# Changing a minibinder against a Flavobacteriaceae peptidylprolyl isomerase

The target is a peptidylprolyl isomerase from Flavobacteriaceae.

Target sequence: MKNLLTVLAFAGTLFIGMQSVSAQSLSQDQNRPEVIAKQETAKISDELGLNGDQQRATFRALVAKEVSYQKDVNGKDLNSPAVKAEKQKTDAALNEAMKKILTDDQYAKWLKTNN

Starting binder sequence: SLIETTILIGILIIQRIINKIPGVPPLSPRTIETLIALLQDAAEDEEEPAEEQAEEIAKILKKMMPGIPEESLKEIKEVLKTTISIAKFIRKLN

Computed backbone of the complex, before any changes:
Amino acid sequence: MKNLLTVLAFAGTLFIGMQSVSAQSLSQDQNRPEVIAKQETAKISDELGLNGDQQRATFRALVAKEVSYQKDVNGKDLNSPAVKAEKQKTDAALNEAMKKILTDDQYAKWLKTNN
Amino acid sequence: SLIETTILIGILIIQRIINKIPGVPPLSPRTIETLIALLQDAAEDEEEPAEEQAEEIAKILKKMMPGIPEESLKEIKEVLKTTISIAKFIRKLN
């Protein structure tokens, strides 16, 4: 019985914590990877005419890109070989993901607008 | 909703796995928000299998939390896959 109450209290705390993060996130929404990725997905979707499944896969690829940028690239010395390598690796991974998600015509257009 | 509850239960199980790892901090609220967004998105995706989506999300989690050992990451991947599979099933019922 005590373990059930502990699980319910933890679940409730996690849920309340997520509501608190949402309230604080109004002041920090612009920097969260999923917020940035959603904005970028909407722009790409408008420019390329993405269907729903393409939008969802693009969103996940952009979250991955943004997490890596925020962890290993943003705010660091871009002249550093380690930072350049992480940026190149991240950009290559995004390009491979987009190549799989997009049609050939969409991918060609995406490269023009994202270079 | 039942999909949201499923996702939260999956995250709770992942937190319990992480709590067993010495020296690794718990999931931050920021990491939880990112996981929720990824899992909701994955549950709605009809083309990509849950296994591949779980792999993608586990890689993102490992980038956010590099201290997670590979054996724990395997456990987390199975929880992610199960969570996504259940959420997709619930979505199809509605």
């Amino acid at each position: 019985m005590k373990n059930l109450l502990t699980v319910l209290a933890f679940a409730g705390t996690l849920f309340i914590g997520m509501q608190s993060v949402s309230a604080q996130s109004l002041s920090q929404d612009q920097n969260r990877p999923e917020v940035i990725a959603k904005q970028e997905t909407a722009k790409i979707s408008d420019e390329l005419g993405l269907n729903g499944d393409q939008q969802r896969a693009t969103f996940r690829a952009l979250v991955a890109k943004e997490v890596s940028y925020q962890k290993d690239v943003n705010g660091k010395d871009l002249n550093s070989p380690a930072v350049k390598a992480e940026k190149q690796k991240t950009d290559a991974a995004l390009n491979e993901a987009m190549k799989k998600i997009l049609t050939d015509d969409q991918y060609a257009k995406w490269l023009k607008t994202n270079n | 909703s039942l999909i949201e509850t499923t996702i939260l239960i999956g995250i709770l199980i992942i937190q319990r796995i992480i709590n067993k790892i010495p020296g690794v901090p718990p999931l931050s609220p920021r990491t939880i928000e990112t996981l929720i967004a990824l899992l909701q998105d994955a549950a709605e995706d009809e083309e990509e299998p849950a296994e591949e989506q779980a792999e993608e999300i586990a890689k993102i989690l490992k980038k956010m939390m590099p201290g997670i050992p590979e054996e724990s990451l395997k456990e987390i991947k199975e929880v992610l896959k199960t969570t996504i599979s259940i959420a997709k099933f619930i979505r199809k019922l509605n």

All structures and binding outcomes described here are computational predictions, not experimental measurements.

## E to K at position 44 and E to D at position 47

Changing the binder's E to K at position 44 and E to D at position 47 is expected to reduce affinity greatly. K44 keeps a backbone hydrogen bond to target R56 and now lies against it, bringing positive side chains together. D47 stays near target D53, still acid beside acid. Charge repulsion is a plausible cause, though neither change is isolated. The starting design remains the template, the best design so far, on which each mutant is built.

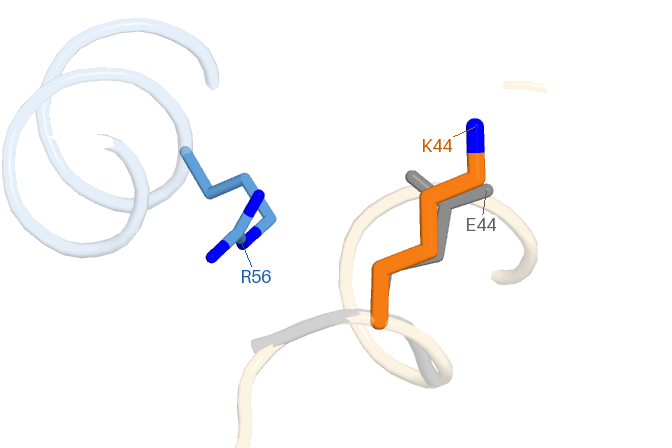
E to K at position 44 beside target R56, with the old side chain gray, the new one orange and target residues blue. Here and below, any dashes link polar atoms that lie close in one sampled model; a bond that most other predictions lack is treated as absent in the text.

## A to M at position 37

With A to M at position 37, the modelled interface deteriorates sharply. A37, in the binder's second helix, fits against target E34 and F59. With methionine there, the model finds no reliable placement, which suggests that the site has room for only a small side chain. The template keeps A37.

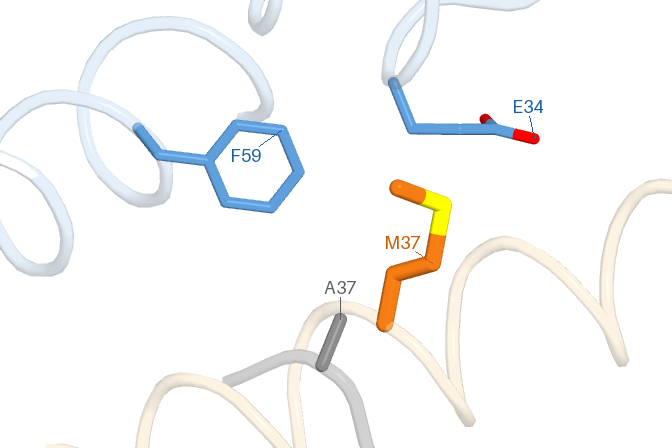
A to M at position 37, with target E34 and F59.

## L to F at position 8

L to F at position 8 leaves predicted affinity about the same. In the first helix, L8 only grazes target L14, whereas F8 rests against target F15. The aromatic pairing brings no evident benefit and is not kept.

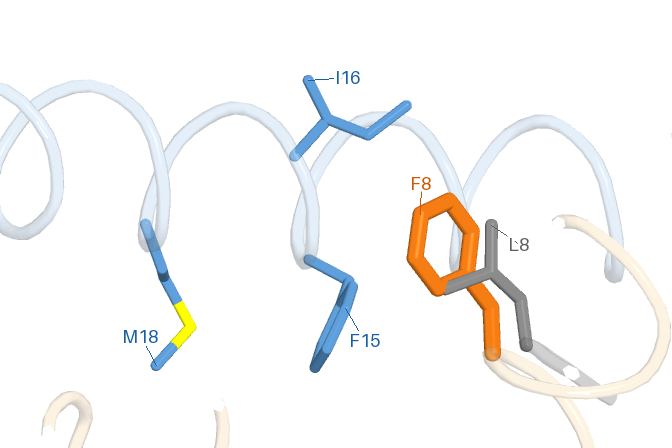
L to F at position 8, with target F15, I16 and M18.

## E to S at position 47

The predicted effect of E to S at position 47 is positive. This loop residue still touches target D53, but no longer places a negative charge beside it. Relief of that repulsion, which the earlier aspartate could not offer, is a likely explanation. The binder also shifts, and its R30 gains a salt bridge to target D29. This mutant becomes the template.

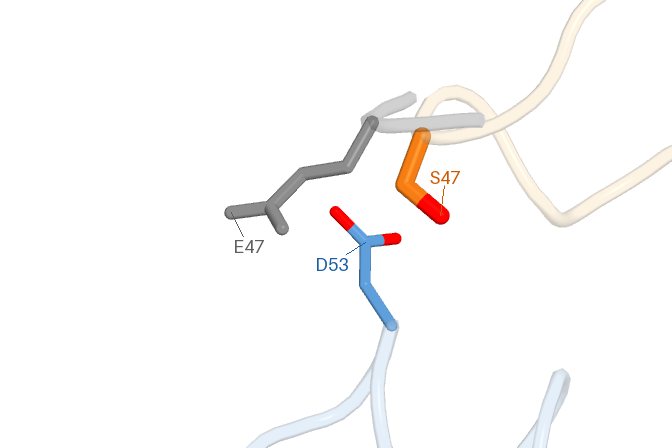
E to S at position 47, with target D53.

## L to G at position 12 and K to S at position 63

A mutant with L to G at position 12 and K to S at position 63 is far less likely to bind, by the model. G12 gives up leucine's packing against target L14. In the third helix, K63 lies along target V67, S68 and K71 and forms salt bridges with target D72 and E86; serine hardly reaches this surface. Binder I60 also loses contact with target V67. The loss at position 63 looks more serious, but this pair cannot separate the effects. Neither change is kept.

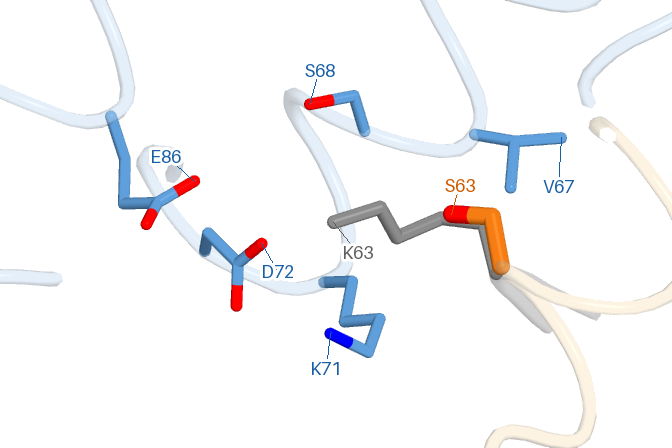
K to S at position 63, with target V67, S68, K71, D72 and E86.

## R to G at position 30 and E to N at position 44

R to G at position 30, together with E to N at position 44, is expected to reduce affinity. Glycine loses the arginine's salt bridge to target D29, its hydrogen bond to the backbone of target N31 and its packing against target R32, and the binder shifts. N44 preserves the backbone hydrogen bond to target R56, so the missing arginine is the likelier cause. The template stays as it is.

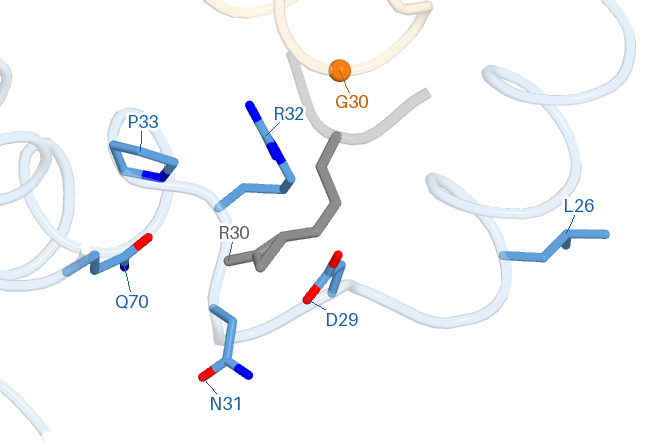
R to G at position 30, with target residues including D29, N31 and R32.

## K to S at position 63

On its own, K to S at position 63 has a strongly negative predicted effect. The salt bridges to target D72 and E86 vanish, packing dwindles, and binder I60 again loses contact with target V67. This change is therefore enough to cause a large setback without binder G12. Lysine probably suits the site because its long hydrocarbon stem packs while its charged tip reaches the acids. K63 stays.

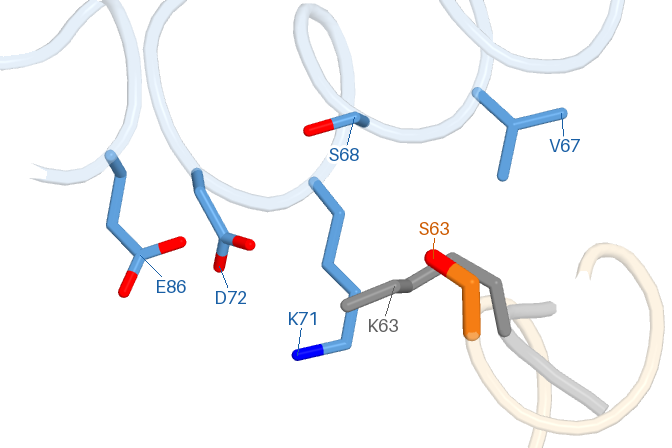
K to S at position 63, shown among target V67, S68, K71, D72 and E86.

## L to G at position 12 and L to I at position 27

With L to G at position 12 and L to I at position 27, the modelled interface improves. G12 only brushes target L14, where leucine packed, and loop position 27 has no lasting target contact before or after. The binder shifts, bringing its Q53 against target R60. The changed residues' own contacts do not explain the gain, and neither change can take sole credit. Both enter the template.

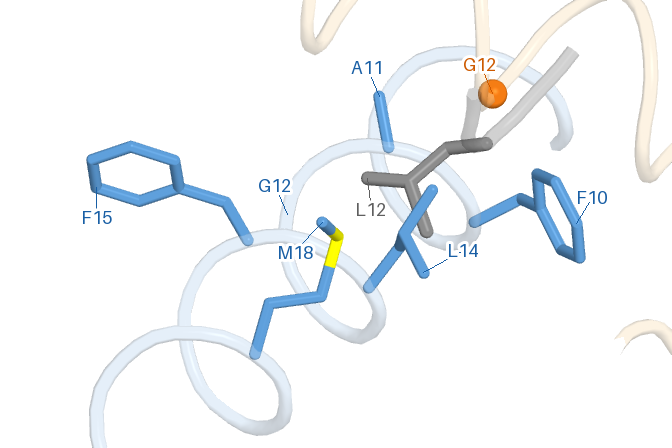
L to G at position 12, with target residues including F10, L14, F15 and M18.

## R to L at position 16

The predicted effect of R to L at position 16 is neutral. R16, in the first helix, skims target F10, while leucine settles against target N3, T6 and V7. As at position 8, added packing near the target's N-terminus does not translate into a gain. The template retains R16.

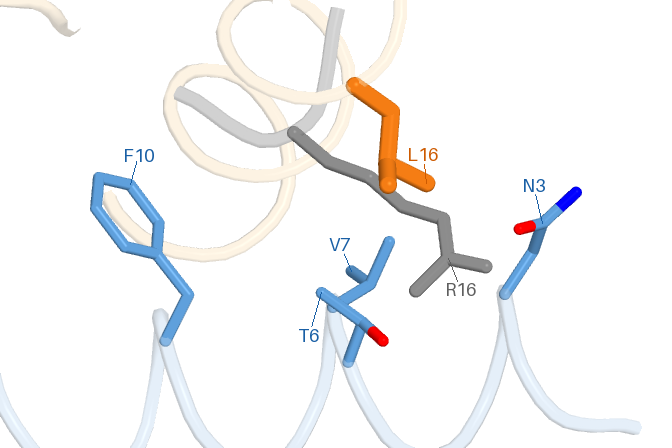
R to L at position 16, with target N3, T6, V7 and F10.

## L to I at position 8

L to I at position 8 is expected to make little difference to affinity. In the current template L8 already contacts target F15, and isoleucine does likewise. Binder P29 and R30 pick up contacts with target S22 and L26, respectively, without evident benefit. Position 8 seems to tolerate several hydrophobic shapes, and leucine stays.

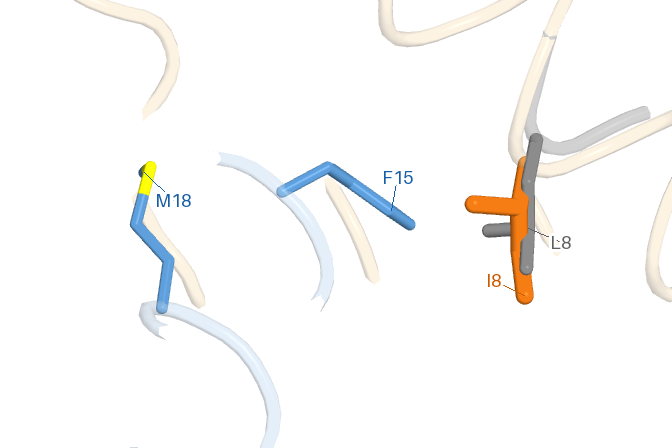
L to I at position 8, with target F15 and M18.

## A to E at position 37 and D to E at position 41

Combining A to E at position 37 with D to E at position 41 makes the modelled interface deteriorate greatly. E37 gains a salt bridge to target K38, but loses target F59 and lies against the acidic target E34. E41 keeps the aspartate's contacts with target R56, F59 and R60, while binder Q53 loses its contact with target R60. Crowding at position 37 would agree with the methionine result, although the longer E41 may contribute. Both changes are dropped.

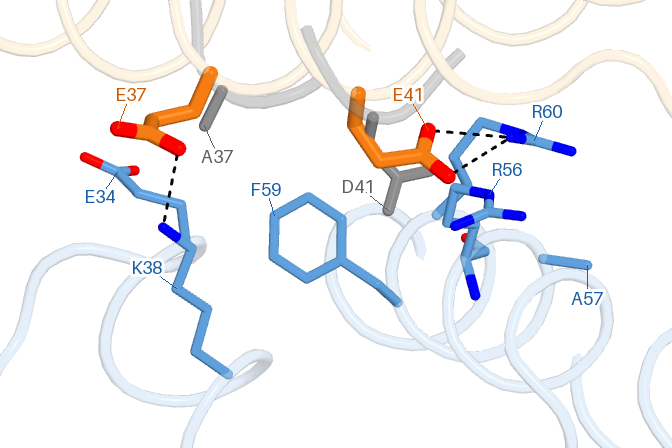
A to E at position 37 and D to E at position 41, with target residues including E34, K38, R56, F59 and R60.

## D to S at position 41

D to S at position 41 is expected to enhance affinity. In the second helix, D41 forms a salt bridge with target R60. Serine gives that up, but hydrogen bonds to the backbone of target R56, makes side-chain and backbone hydrogen bonds to target R60, and still fits against target F59 and R60. Binder E56 also replaces Q53 in packing against that arginine. A compact hydrogen-bonding group seems to suit this spot better than an acid. S41 joins the template.

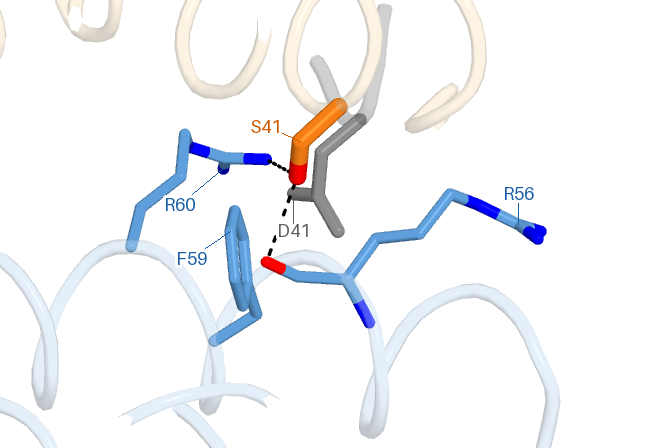
D to S at position 41, with target R56, F59 and R60.

## I to L at position 32

With I to L at position 32, the mutant is about as likely to bind as the template, by the model. I32, in the second helix, has no persistent target contact in this template, whereas leucine reaches target F15. Another hydrophobic contact in this region makes little difference, and I32 remains.

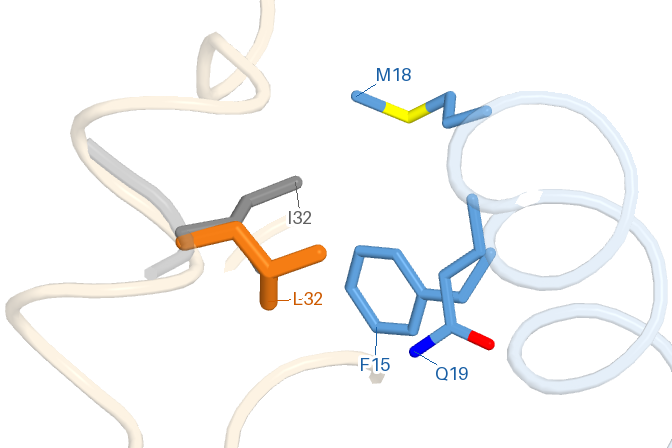
I to L at position 32, with target F15, M18 and Q19.

## E to Q at position 44

E to Q at position 44 has a neutral predicted effect. Both residues lie against target R56 and hydrogen bond to it through their backbone, so the negative charge appears dispensable. Elsewhere, binder K63 loses its salt bridge to target E86 at no clear cost. The template keeps E44.

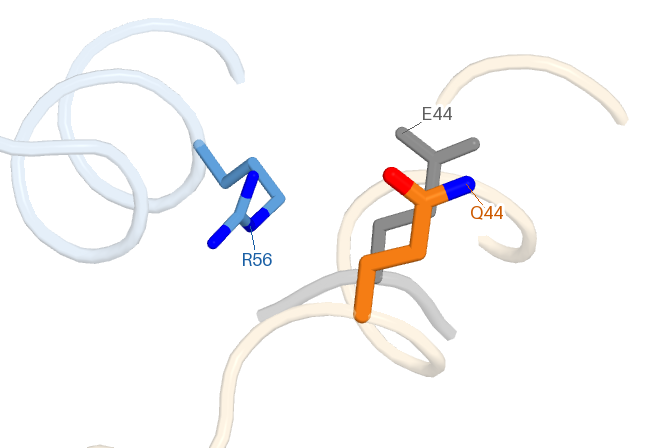
E to Q at position 44, with target R56.

## R to T at position 30 and M to R at position 64

R to T at position 30 with M to R at position 64 is expected to reduce affinity substantially. Like glycine, threonine loses the contacts with target D29, N31 and R32, and the binder shifts. R64 still touches target V67, but sets a charged residue against a hydrophobic one. Either change could contribute, and neither is kept.

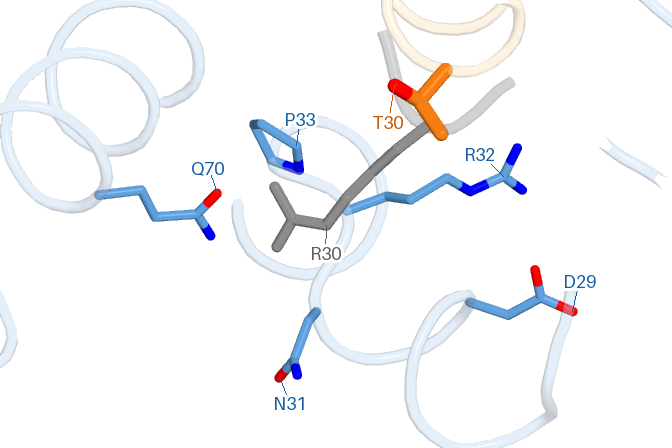
R to T at position 30, with target residues including D29, N31 and R32.

## I to M at position 13

I to M at position 13 leaves predicted affinity essentially unchanged. Neither side chain at this first-helix position engages the target consistently, so the hydrophobic swap probably has little to act on. I13 stays in the template.

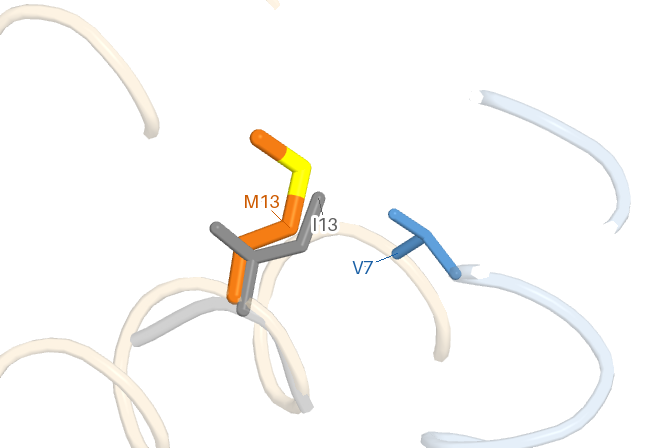
I to M at position 13, with target V7.

## I to L at position 60

With I to L at position 60, the modelled interface deteriorates sharply. Both isomers pack from the third helix against target A64 and V67. However, binder E56 loses its packing against target R60, and binder K63 its salt bridge to target E86. That bridge is also lost harmlessly with Q44, so the contacts explain the result only partly. Isoleucine's branching may help set how the helix sits, and I60 is retained.

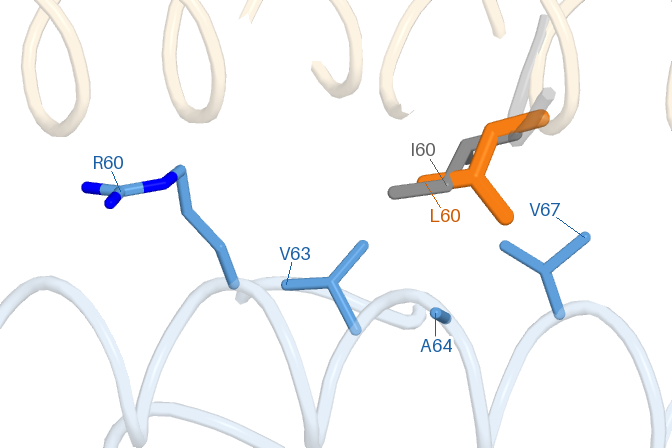
I to L at position 60, with target R60, V63, A64 and V67.

## Q to M at position 15 and Q to R at position 53

The predicted effect of Q to M at position 15 and Q to R at position 53 is strongly negative. M15 reaches target M18, where glutamine had no stable contact. Q53 only grazes target R60, but R53 puts a positive charge beside it, and binder E48 loses its salt bridge to that residue. Repulsion is the likelier explanation, though the changes are not tested separately. The template is unchanged.

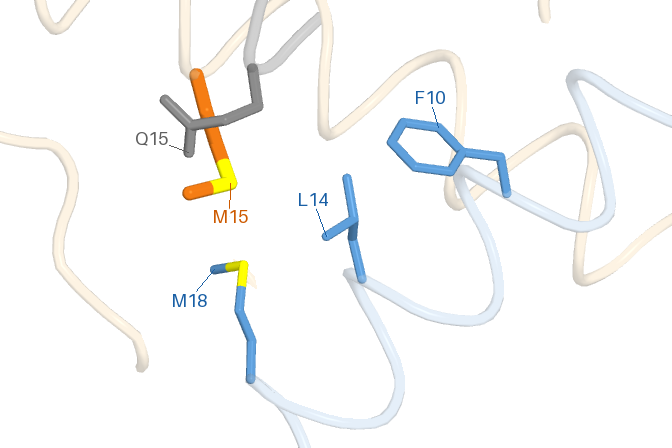
Q to M at position 15, with target F10, L14 and M18.

## L to H at position 38

With L to H at position 38, the design is much less likely to bind, by the model. L38, in the second helix, nestles against target R60 and V63, and the histidine mutant cannot be placed with confidence. A rigid, polar ring probably fits poorly against valine and the arginine's hydrocarbon stem. L38 stays.

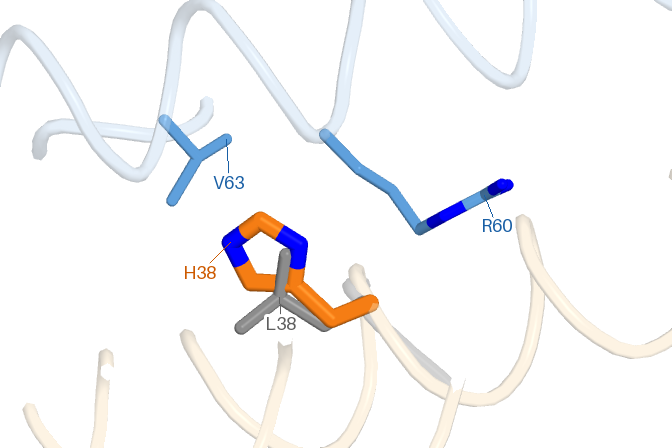
L to H at position 38, with the mutant laid onto the template's pose beside target R60 and V63.

## The final design

The best design overall carries E to S at position 47, L to G at position 12, L to I at position 27 and D to S at position 41. It is predicted to be far more likely to bind than the starting design, and its interface is modelled with confidence.

Final binder sequence: SLIETTILIGIGIIQRIINKIPGVPPISPRTIETLIALLQSAAEDESEPAEEQAEEIAKILKKMMPGIPEESLKEIKEVLKTTISIAKFIRKLN

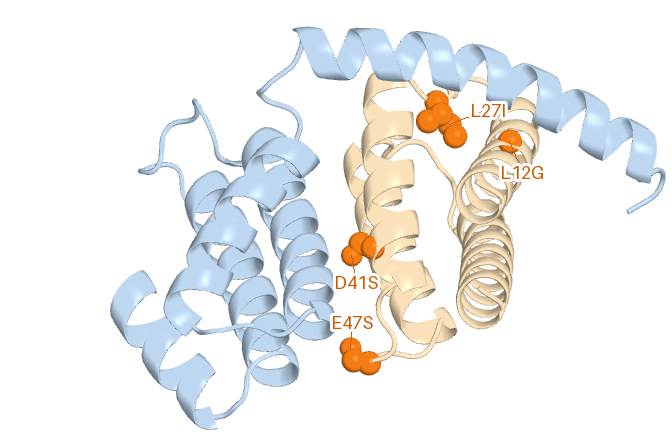
The whole final complex, with the target pale blue, the binder pale orange and the side chains that differ from the start as orange spheres.

## What this target wants from a binder

The predictions favor an interface carried by the binder's second and third helices and the loop between them. They favor a small residue at position 37 against target E34 and F59, leucine at 38 against target R60 and V63, and a compact hydrogen-bonding serine at 41. Isoleucine at 60 suits target A64 and V67, where even leucine fares badly. Larger residues at 37 and histidine at 38 are best avoided.

Around this core, the predictions favor matched charges. Binder D45, E48 and E56 pair with target R60, neutral S47 sits beside target D53, and the long, positive K63 reaches target D72 and E86. Shortening that lysine to serine is costly in the model. Paired changes suggest, less firmly, keeping binder R30 near target D29 and a hydrophobic residue at 64, and avoiding positive charges at binder positions 44 and 53.

Extra hydrophobic contacts from binder positions 8, 16 and 32 to the target's N-terminal region bring no clear predicted gain. The model appears to favor close fit and compatible charge around target D53 to K71 over simply touching more of the target.